# Antibody Recognition of Arabidopsis FKBP13

The target was the chloroplast peptidyl-prolyl cis-trans isomerase FKBP13 of Arabidopsis thaliana.

Target sequence: ETTSCEFSVSPSGLAFCDKVVGYGPEAVKGQLIKAHYVGKLENGKVFDSSYNRGKPLTFRIGVGEVIKGWDQGILGSDGIPPMLTGGKRTLRIPPELAYGDRGAGCKGGSCLIPPASVLLFDIEYIGKA

Starting antibody Fv: VH: QVQLVQSGAEVKKPGASVKVSCKGSGYDFEPYFIHWVRQAPGQRLEWIGEILVLFGWAKYNQKFKGRVTLTVDISASTAYMELSSLRSEDTAVYYCARGFLLQSVSFRIWGQGTLVTVSS VL: DVVMTQSPLSLPVTPGEPASISCRSSQSYSEKQSDSYFNWYLQKPGQSPQLLIYGGSDRASGVPDRFSGSGSGTDFTLKISRVEAEDVGVYYCMQAGKYPSTFGQGTKVEIK

The two are predicted to dock like this:
């Protein structure tokens, strides 16, 4: 089952769709934050999910601890407002803001994320850690 | 807060094996790559391999093919590098490093290094 | 393997002066993402390497803005606008666009 989302596309090619606009504080560069996510290929194949591990991911936003598409998509960038605490946003991330031509998780000619993949991430911004 | 802590220095004879541990803390261990990099005295850094912790999938520098094994113990939040058939030229400081979330191209967080000395 | 070539290999500097280090890769990558695989690291004496620049030009967390990276294709540059005493150490470029990831020879920056 695929959930459609009407994406707003920014100049970088990063696109977003807010399913829930949060009402708490916005993400601030350098802050340690918690977020849940589901990562999918464009065909809907899930390659990772924090929900499957039973806890949100804790990381520092805006400092390159995550792929560029996450930093820009959560913190905000040209054409993309910052996420607010409690928000749920789907990001459509072009490969140059994700894993590029190299891909990720490759074993024996197969990759979890193939080269040049456009990715979909469902992000739930939990808040400051 | 986020850190990688490696096991202590090792002295080995040629032909032996060494297993270096790298314990992660302050972050969710599973959705990251752990890279292993070494530096012989006075030499440049040399990438040994990487492991995607979540699935235990390892990729190795062909130079070390057959001699290096990377593993993880998720319940202990620990990655391991085992290097076998040691030679004197394997004397080096061995580092573990964590990449970014599911990203294998930049090494953001580094362990303190483990000196492995191979001498006859 | 992709060979990374740094210049200069030794760079004595006076505090307050600028410094510039170049790095050339033996192979280029896709035009759109050529800089996304290039990193700069600093290894201070007796310490582990630390990431300075990723993606060719993005500063890592905690890195002062006197450090800047630039370049594209096969040619990349790290600049320090005003060298401070704490900047001494060996600077390495690295590519991760093709396996295996490879480092340059290092540039030793020291106060003269």

Every structure and outcome described here was predicted by computation, not measured.

## The heavy-chain loops and the Lys55 rim

The first design combined Asp28Phe, Phe100Asn and Leu101Met in the heavy chain (HC; LC is the light chain, each numbered sequentially), and it scored below the start. HC Asp28 had formed a salt bridge with target Lys55, while in CDR-H3, HC Phe100 had covered target Gly64 to Val66 and HC Leu101 had rested against target Leu57, Val66 and Trp70. No reliable binding pose emerged to show which substitution mattered.

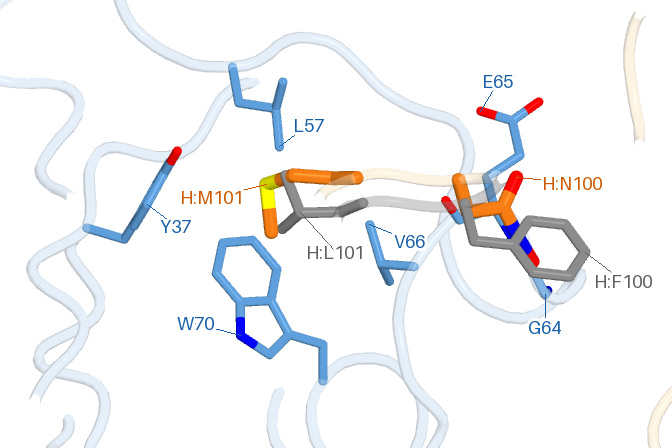
HC Leu101Met and Phe100Asn, with old side chains gray and new ones orange, beside target Leu57, Glu65, Val66 and Trp70 in blue. Here and below, any dashes link polar atoms that lie close in one sampled model; the description keeps to bonds found in a majority of the models.

HC Asp28Asn with HC Ser104Arg came out level with the start and was set aside. Asparagine replaced the salt bridge to target Lys55 with a hydrogen bond, and the arginine met target Lys68 in a shifted pose.

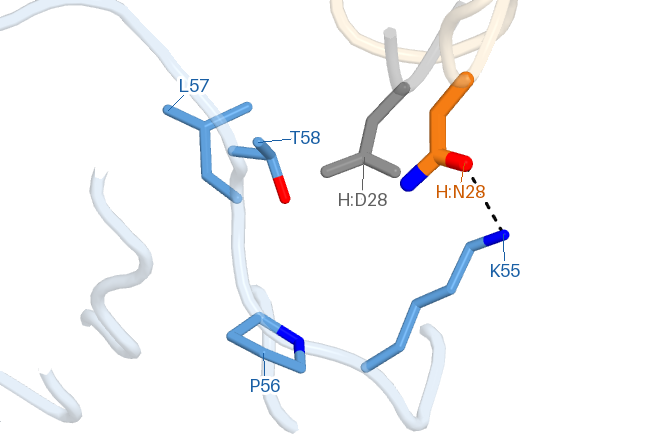
HC Asp28Asn near target Lys55 and Leu57.

Pairing HC Asp28Ile with LC Ala60Leu also left the prediction about unchanged, so the start remained the best design so far. Isoleucine lay against target Lys55, and LC position 60 still only grazed target Val63. The salt bridge appeared dispensable.

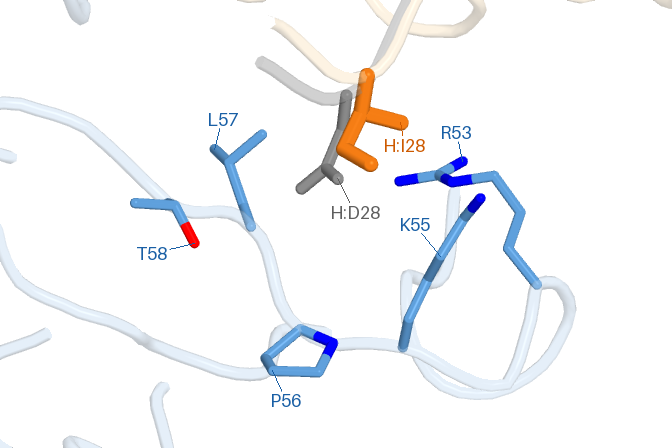
HC Asp28Ile beside target Arg53, Lys55 and Leu57.

HC Asp28Leu and Phe55Leu scored slightly above the start and were kept. HC Leu28 gave up the salt bridge and merely brushed target Arg53, while HC Leu55 preserved the contact with target Leu112. The contacts did not explain the small gain.

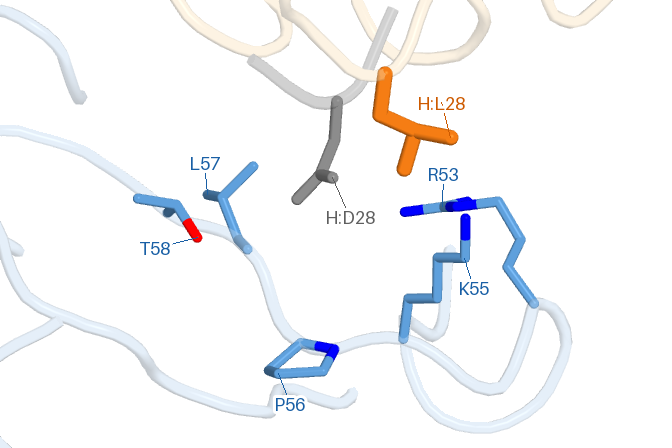
HC Asp28Leu with target Arg53, Lys55 and Leu57.

## The central pocket and its flanking loop

With HC Ser104Glu and LC Lys98Asp, the next design fell behind the best design so far. The glutamate touched target Ala104 but lost serine's backbone hydrogen bond to target Arg102, which LC position 98 still hardly reached. The salt bridge from HC Glu50 to that arginine also disappeared, so the added negative charges had brought no new ion pair.

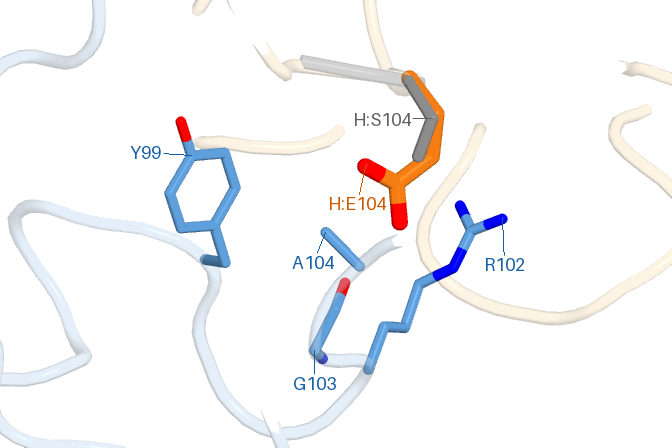
HC Ser104Glu near target Arg102 and Ala104.

HC Leu55Met plus Leu101Val scored below the best design so far and could not be placed confidently. The leucines had contacted target Leu112 and the Leu57/Trp70 pocket, respectively. Valine may have been too short for the pocket, although its effect was not isolated.

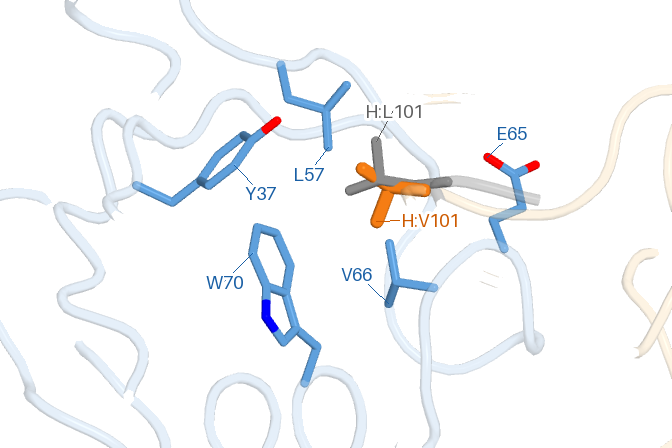
HC Leu101Val among target Leu57, Val66 and Trp70.

HC Leu101Phe, HC Leu102Trp and LC Gln33Arg came out ahead, and all three were carried forward. HC Phe101 retained target Leu57 and Trp70 and added Tyr37, Val66 and Phe121. HC Trp102 kept target Phe47 and Tyr99, reached Leu112 and Ile113, and hydrogen-bonded to Asp48. The larger rings probably filled this aromatic cavity more completely. LC Arg33 seemed a less likely contributor, having exchanged contact with target Glu96 for a place near the like-charged target Lys68.

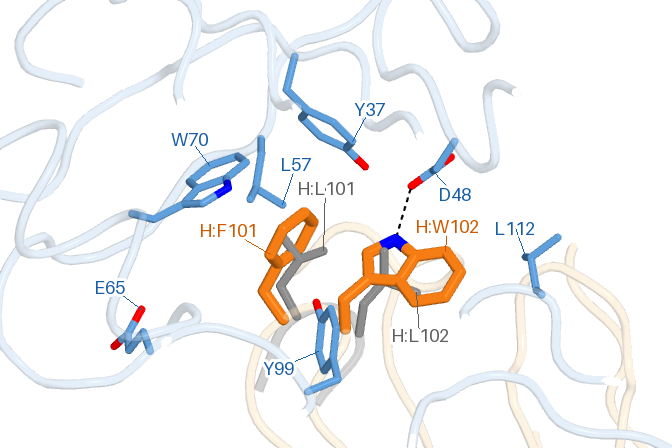
HC Leu101Phe and Leu102Trp amid target Tyr37, Asp48, Trp70 and Tyr99.

A design bearing HC Pro31Ala and Trp57Ile scored far below the best design so far. The proline had only skimmed the target, whereas the tryptophan in CDR-H2 had spanned target Gly105, Lys107 and Leu112. Losing that broad ring was the likelier cause, though there was no dependable pose to check.

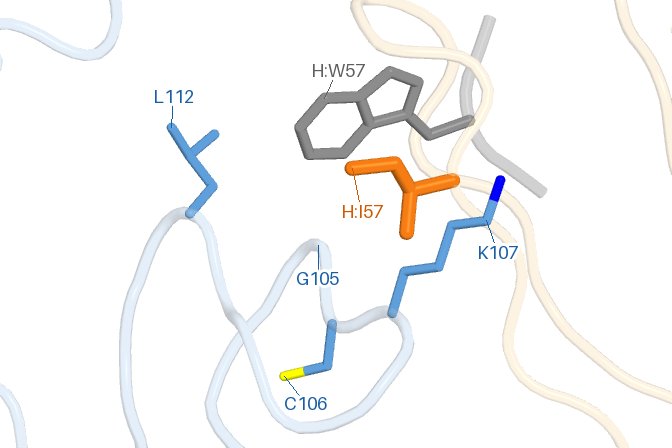
HC Trp57Ile beside target Gly105, Lys107 and Leu112.

HC Gln103Asn together with LC Glu31Tyr edged slightly ahead and became the best design so far. In CDR-L1, the glutamate had sat near the similarly charged target Asp101; tyrosine hydrogen-bonded to that aspartate and lay across target Pro95, Glu96 and Gly100. HC Asn103 gained a backbone hydrogen bond to target Tyr99. Relief of repulsion plausibly helped, but either substitution could have contributed.

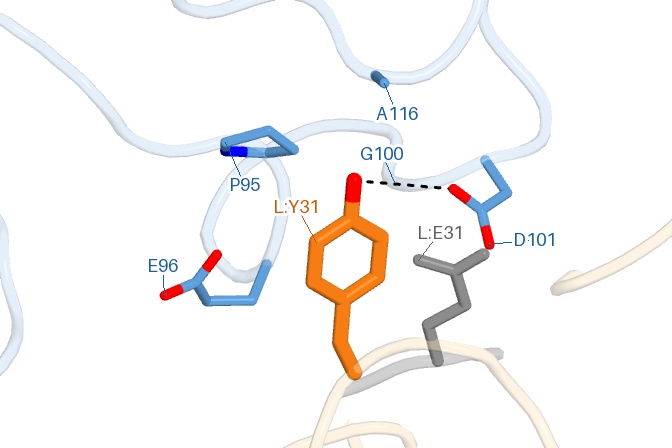
LC Glu31Tyr near target Pro95, Glu96, Gly100 and Asp101, with the old binder overlaid on the new pose.

HC Phe100Gln and Phe101Leu came out behind in the prediction. Glutamine added hydrogen bonds to the backbone of target Gly64 and Val66, but the restored leucine no longer packed against target Tyr37. This fitted a preference for an aromatic ring at HC position 101, without proving it.

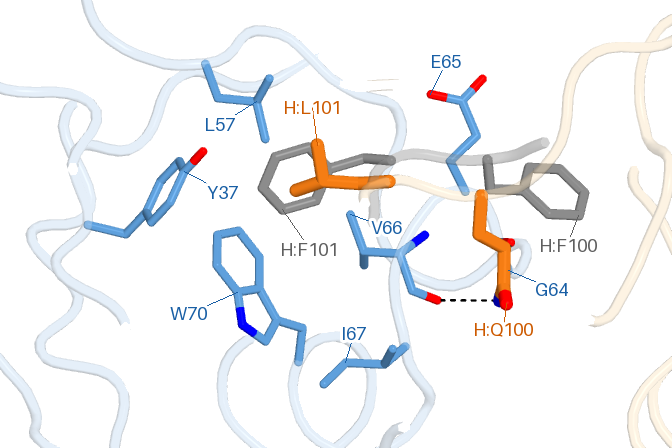
HC Phe101Leu and Phe100Gln with target Tyr37, Gly64, Val66 and Trp70.

## The Phe47 edge and the Arg102 flank

HC Leu54Tyr, LC Ser30Leu and LC Asp35Leu scored above the best design so far and were retained. The tyrosine kept leucine's contact with target Asp48 and added a hydrogen bond to the backbone of target Phe47. LC Leu30 lost a hydrogen bond to target Asp101, and LC position 35 made no stable contact before or after, leaving tyrosine the most plausible contributor.

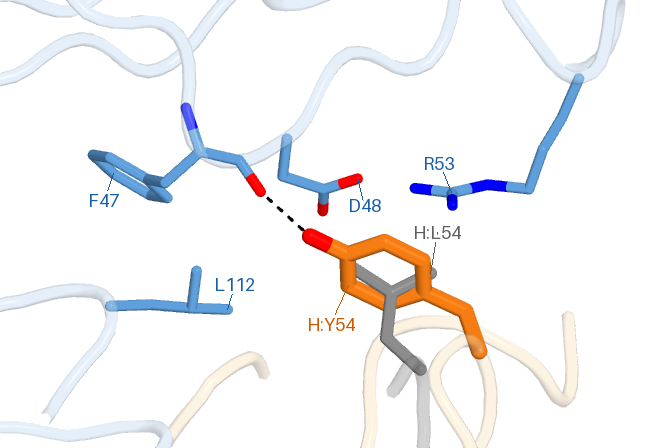
HC Leu54Tyr beside target Phe47 and Asp48.

Combining HC Tyr54Ile with LC Tyr31His put the design behind. Isoleucine lost the bond to target Phe47, and histidine gave up tyrosine's hold on target Gly100 and Asp101. Either loss could have accounted for the decline.

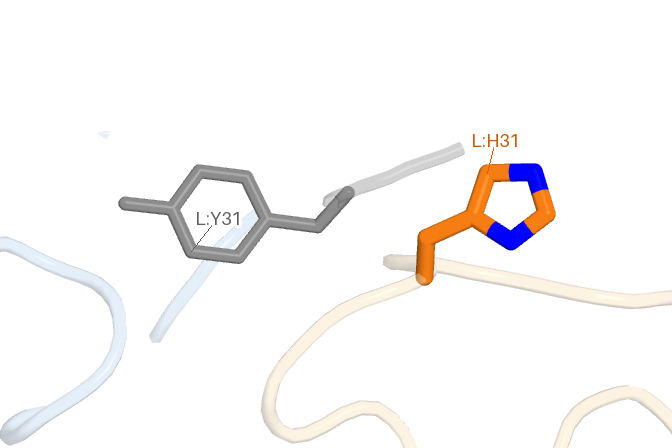
LC Tyr31His, with the old binder overlaid on the new pose and no target residue near enough to draw.

HC Pro31Tyr, Tyr32Trp and Tyr54Val scored slightly below the best design so far. HC Tyr31 kept target Arg53, reached Leu57 and hydrogen-bonded to the Lys55 backbone, while HC Trp32 made only glancing contacts. HC Val54 met target Arg53 but lacked the Phe47 bond. The new contacts may have partly offset the losses.

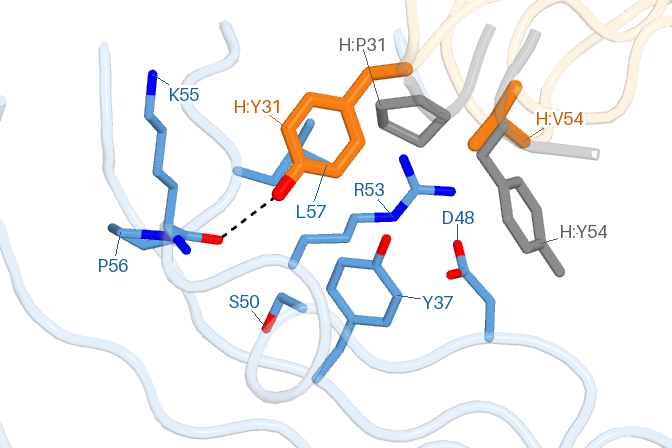
HC Pro31Tyr and Tyr54Val near target Asp48, Arg53, Lys55 and Leu57.

HC Pro31Ala with LC Tyr99Trp came out ahead and was adopted. In CDR-L3, tryptophan maintained the packing against target Arg102 and added a hydrogen bond to its backbone, while HC Glu50 regained its salt bridge to the same residue. Alanine largely withdrew from target Arg53. Its acceptance here suggested that HC Trp57Ile had caused the earlier large drop.

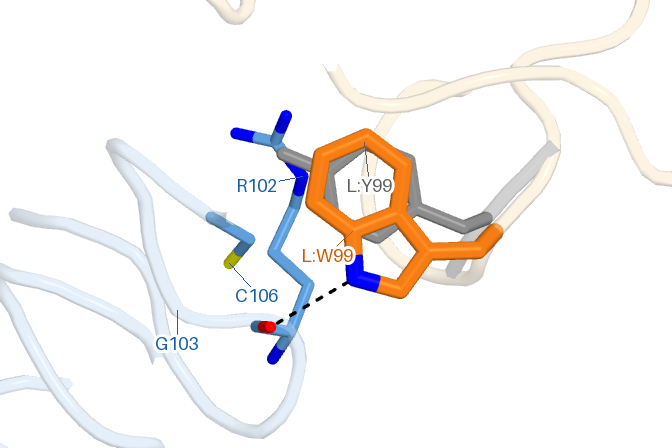
LC Tyr99Trp beside target Arg102, Gly103 and Cys106, with the old binder overlaid on the new pose.

HC Tyr54Ile and LC Trp99Tyr scored far below the best design so far. Isoleucine again forfeited the bond to target Phe47, and LC Tyr99 still hydrogen-bonded to target Arg102, but no longer to its backbone. HC Asn103 also lost its contacts with target Ile67 and Tyr99, so the damage may have been spread over several sites.

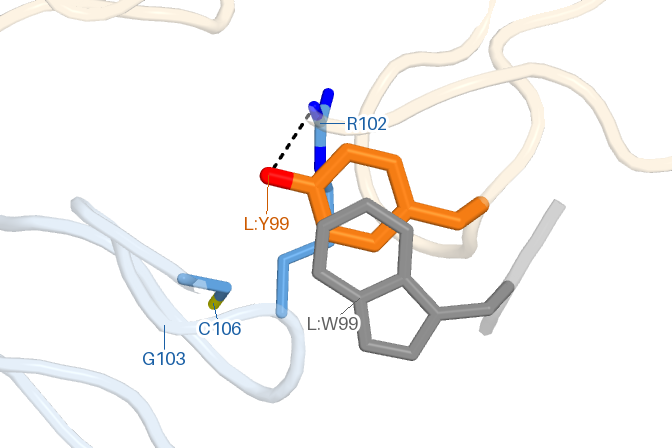
LC Trp99Tyr with target Arg102, Gly103 and Cys106.

## The interface as a whole

The best design overall was the one that introduced HC Pro31Ala and LC Tyr99Trp. It scored far above the start, with a confidently predicted interface. It also carried HC Asp28Leu, Leu54Tyr, Phe55Leu, Leu101Phe, Leu102Trp and Gln103Asn, and LC Ser30Leu, Glu31Tyr, Gln33Arg and Asp35Leu.

Final sequence: VH: QVQLVQSGAEVKKPGASVKVSCKGSGYLFEAYFIHWVRQAPGQRLEWIGEILVYLGWAKYNQKFKGRVTLTVDISASTAYMELSSLRSEDTAVYYCARGFFWNSVSFRIWGQGTLVTVSS VL: DVVMTQSPLSLPVTPGEPASISCRSSQSYLYKRSLSYFNWYLQKPGQSPQLLIYGGSDRASGVPDRFSGSGSGTDFTLKISRVEAEDVGVYYCMQAGKWPSTFGQGTKVEIK

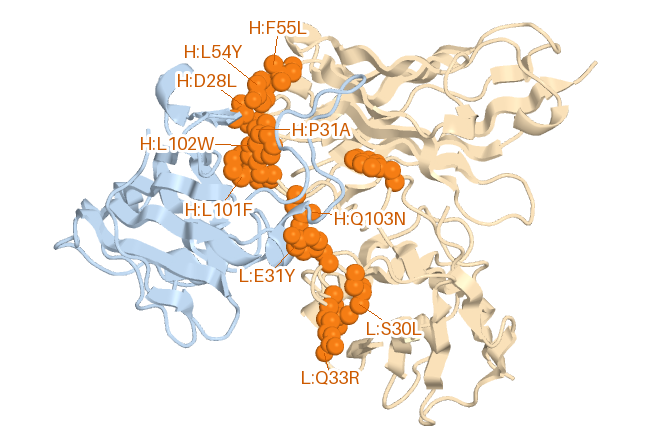
The final complex, with the target pale blue, the binder pale orange and the substituted side chains as orange spheres.

The predictions favored large aromatic side chains at the center: HC Phe101 against target Tyr37, Leu57, Val66 and Trp70, and HC Trp102 against target Phe47, Asp48 and Leu112. Around them they favored rings able to hydrogen-bond, with HC Tyr54 at the target Phe47 backbone, LC Tyr31 beside target Asp101, and LC Trp99 joining the acidic HC Glu50 at target Arg102. HC Trp57 supplied a broad surface for target Lys107 and Leu112, whereas HC position 28 needed no charge.

Because substitutions were always made in groups, these individual preferences remained inferences. On that footing, the predictions argued against smaller aliphatic residues at HC positions 54, 57 and 101, polar replacements for HC Phe100, and additional acids near target Asp101 and Arg102.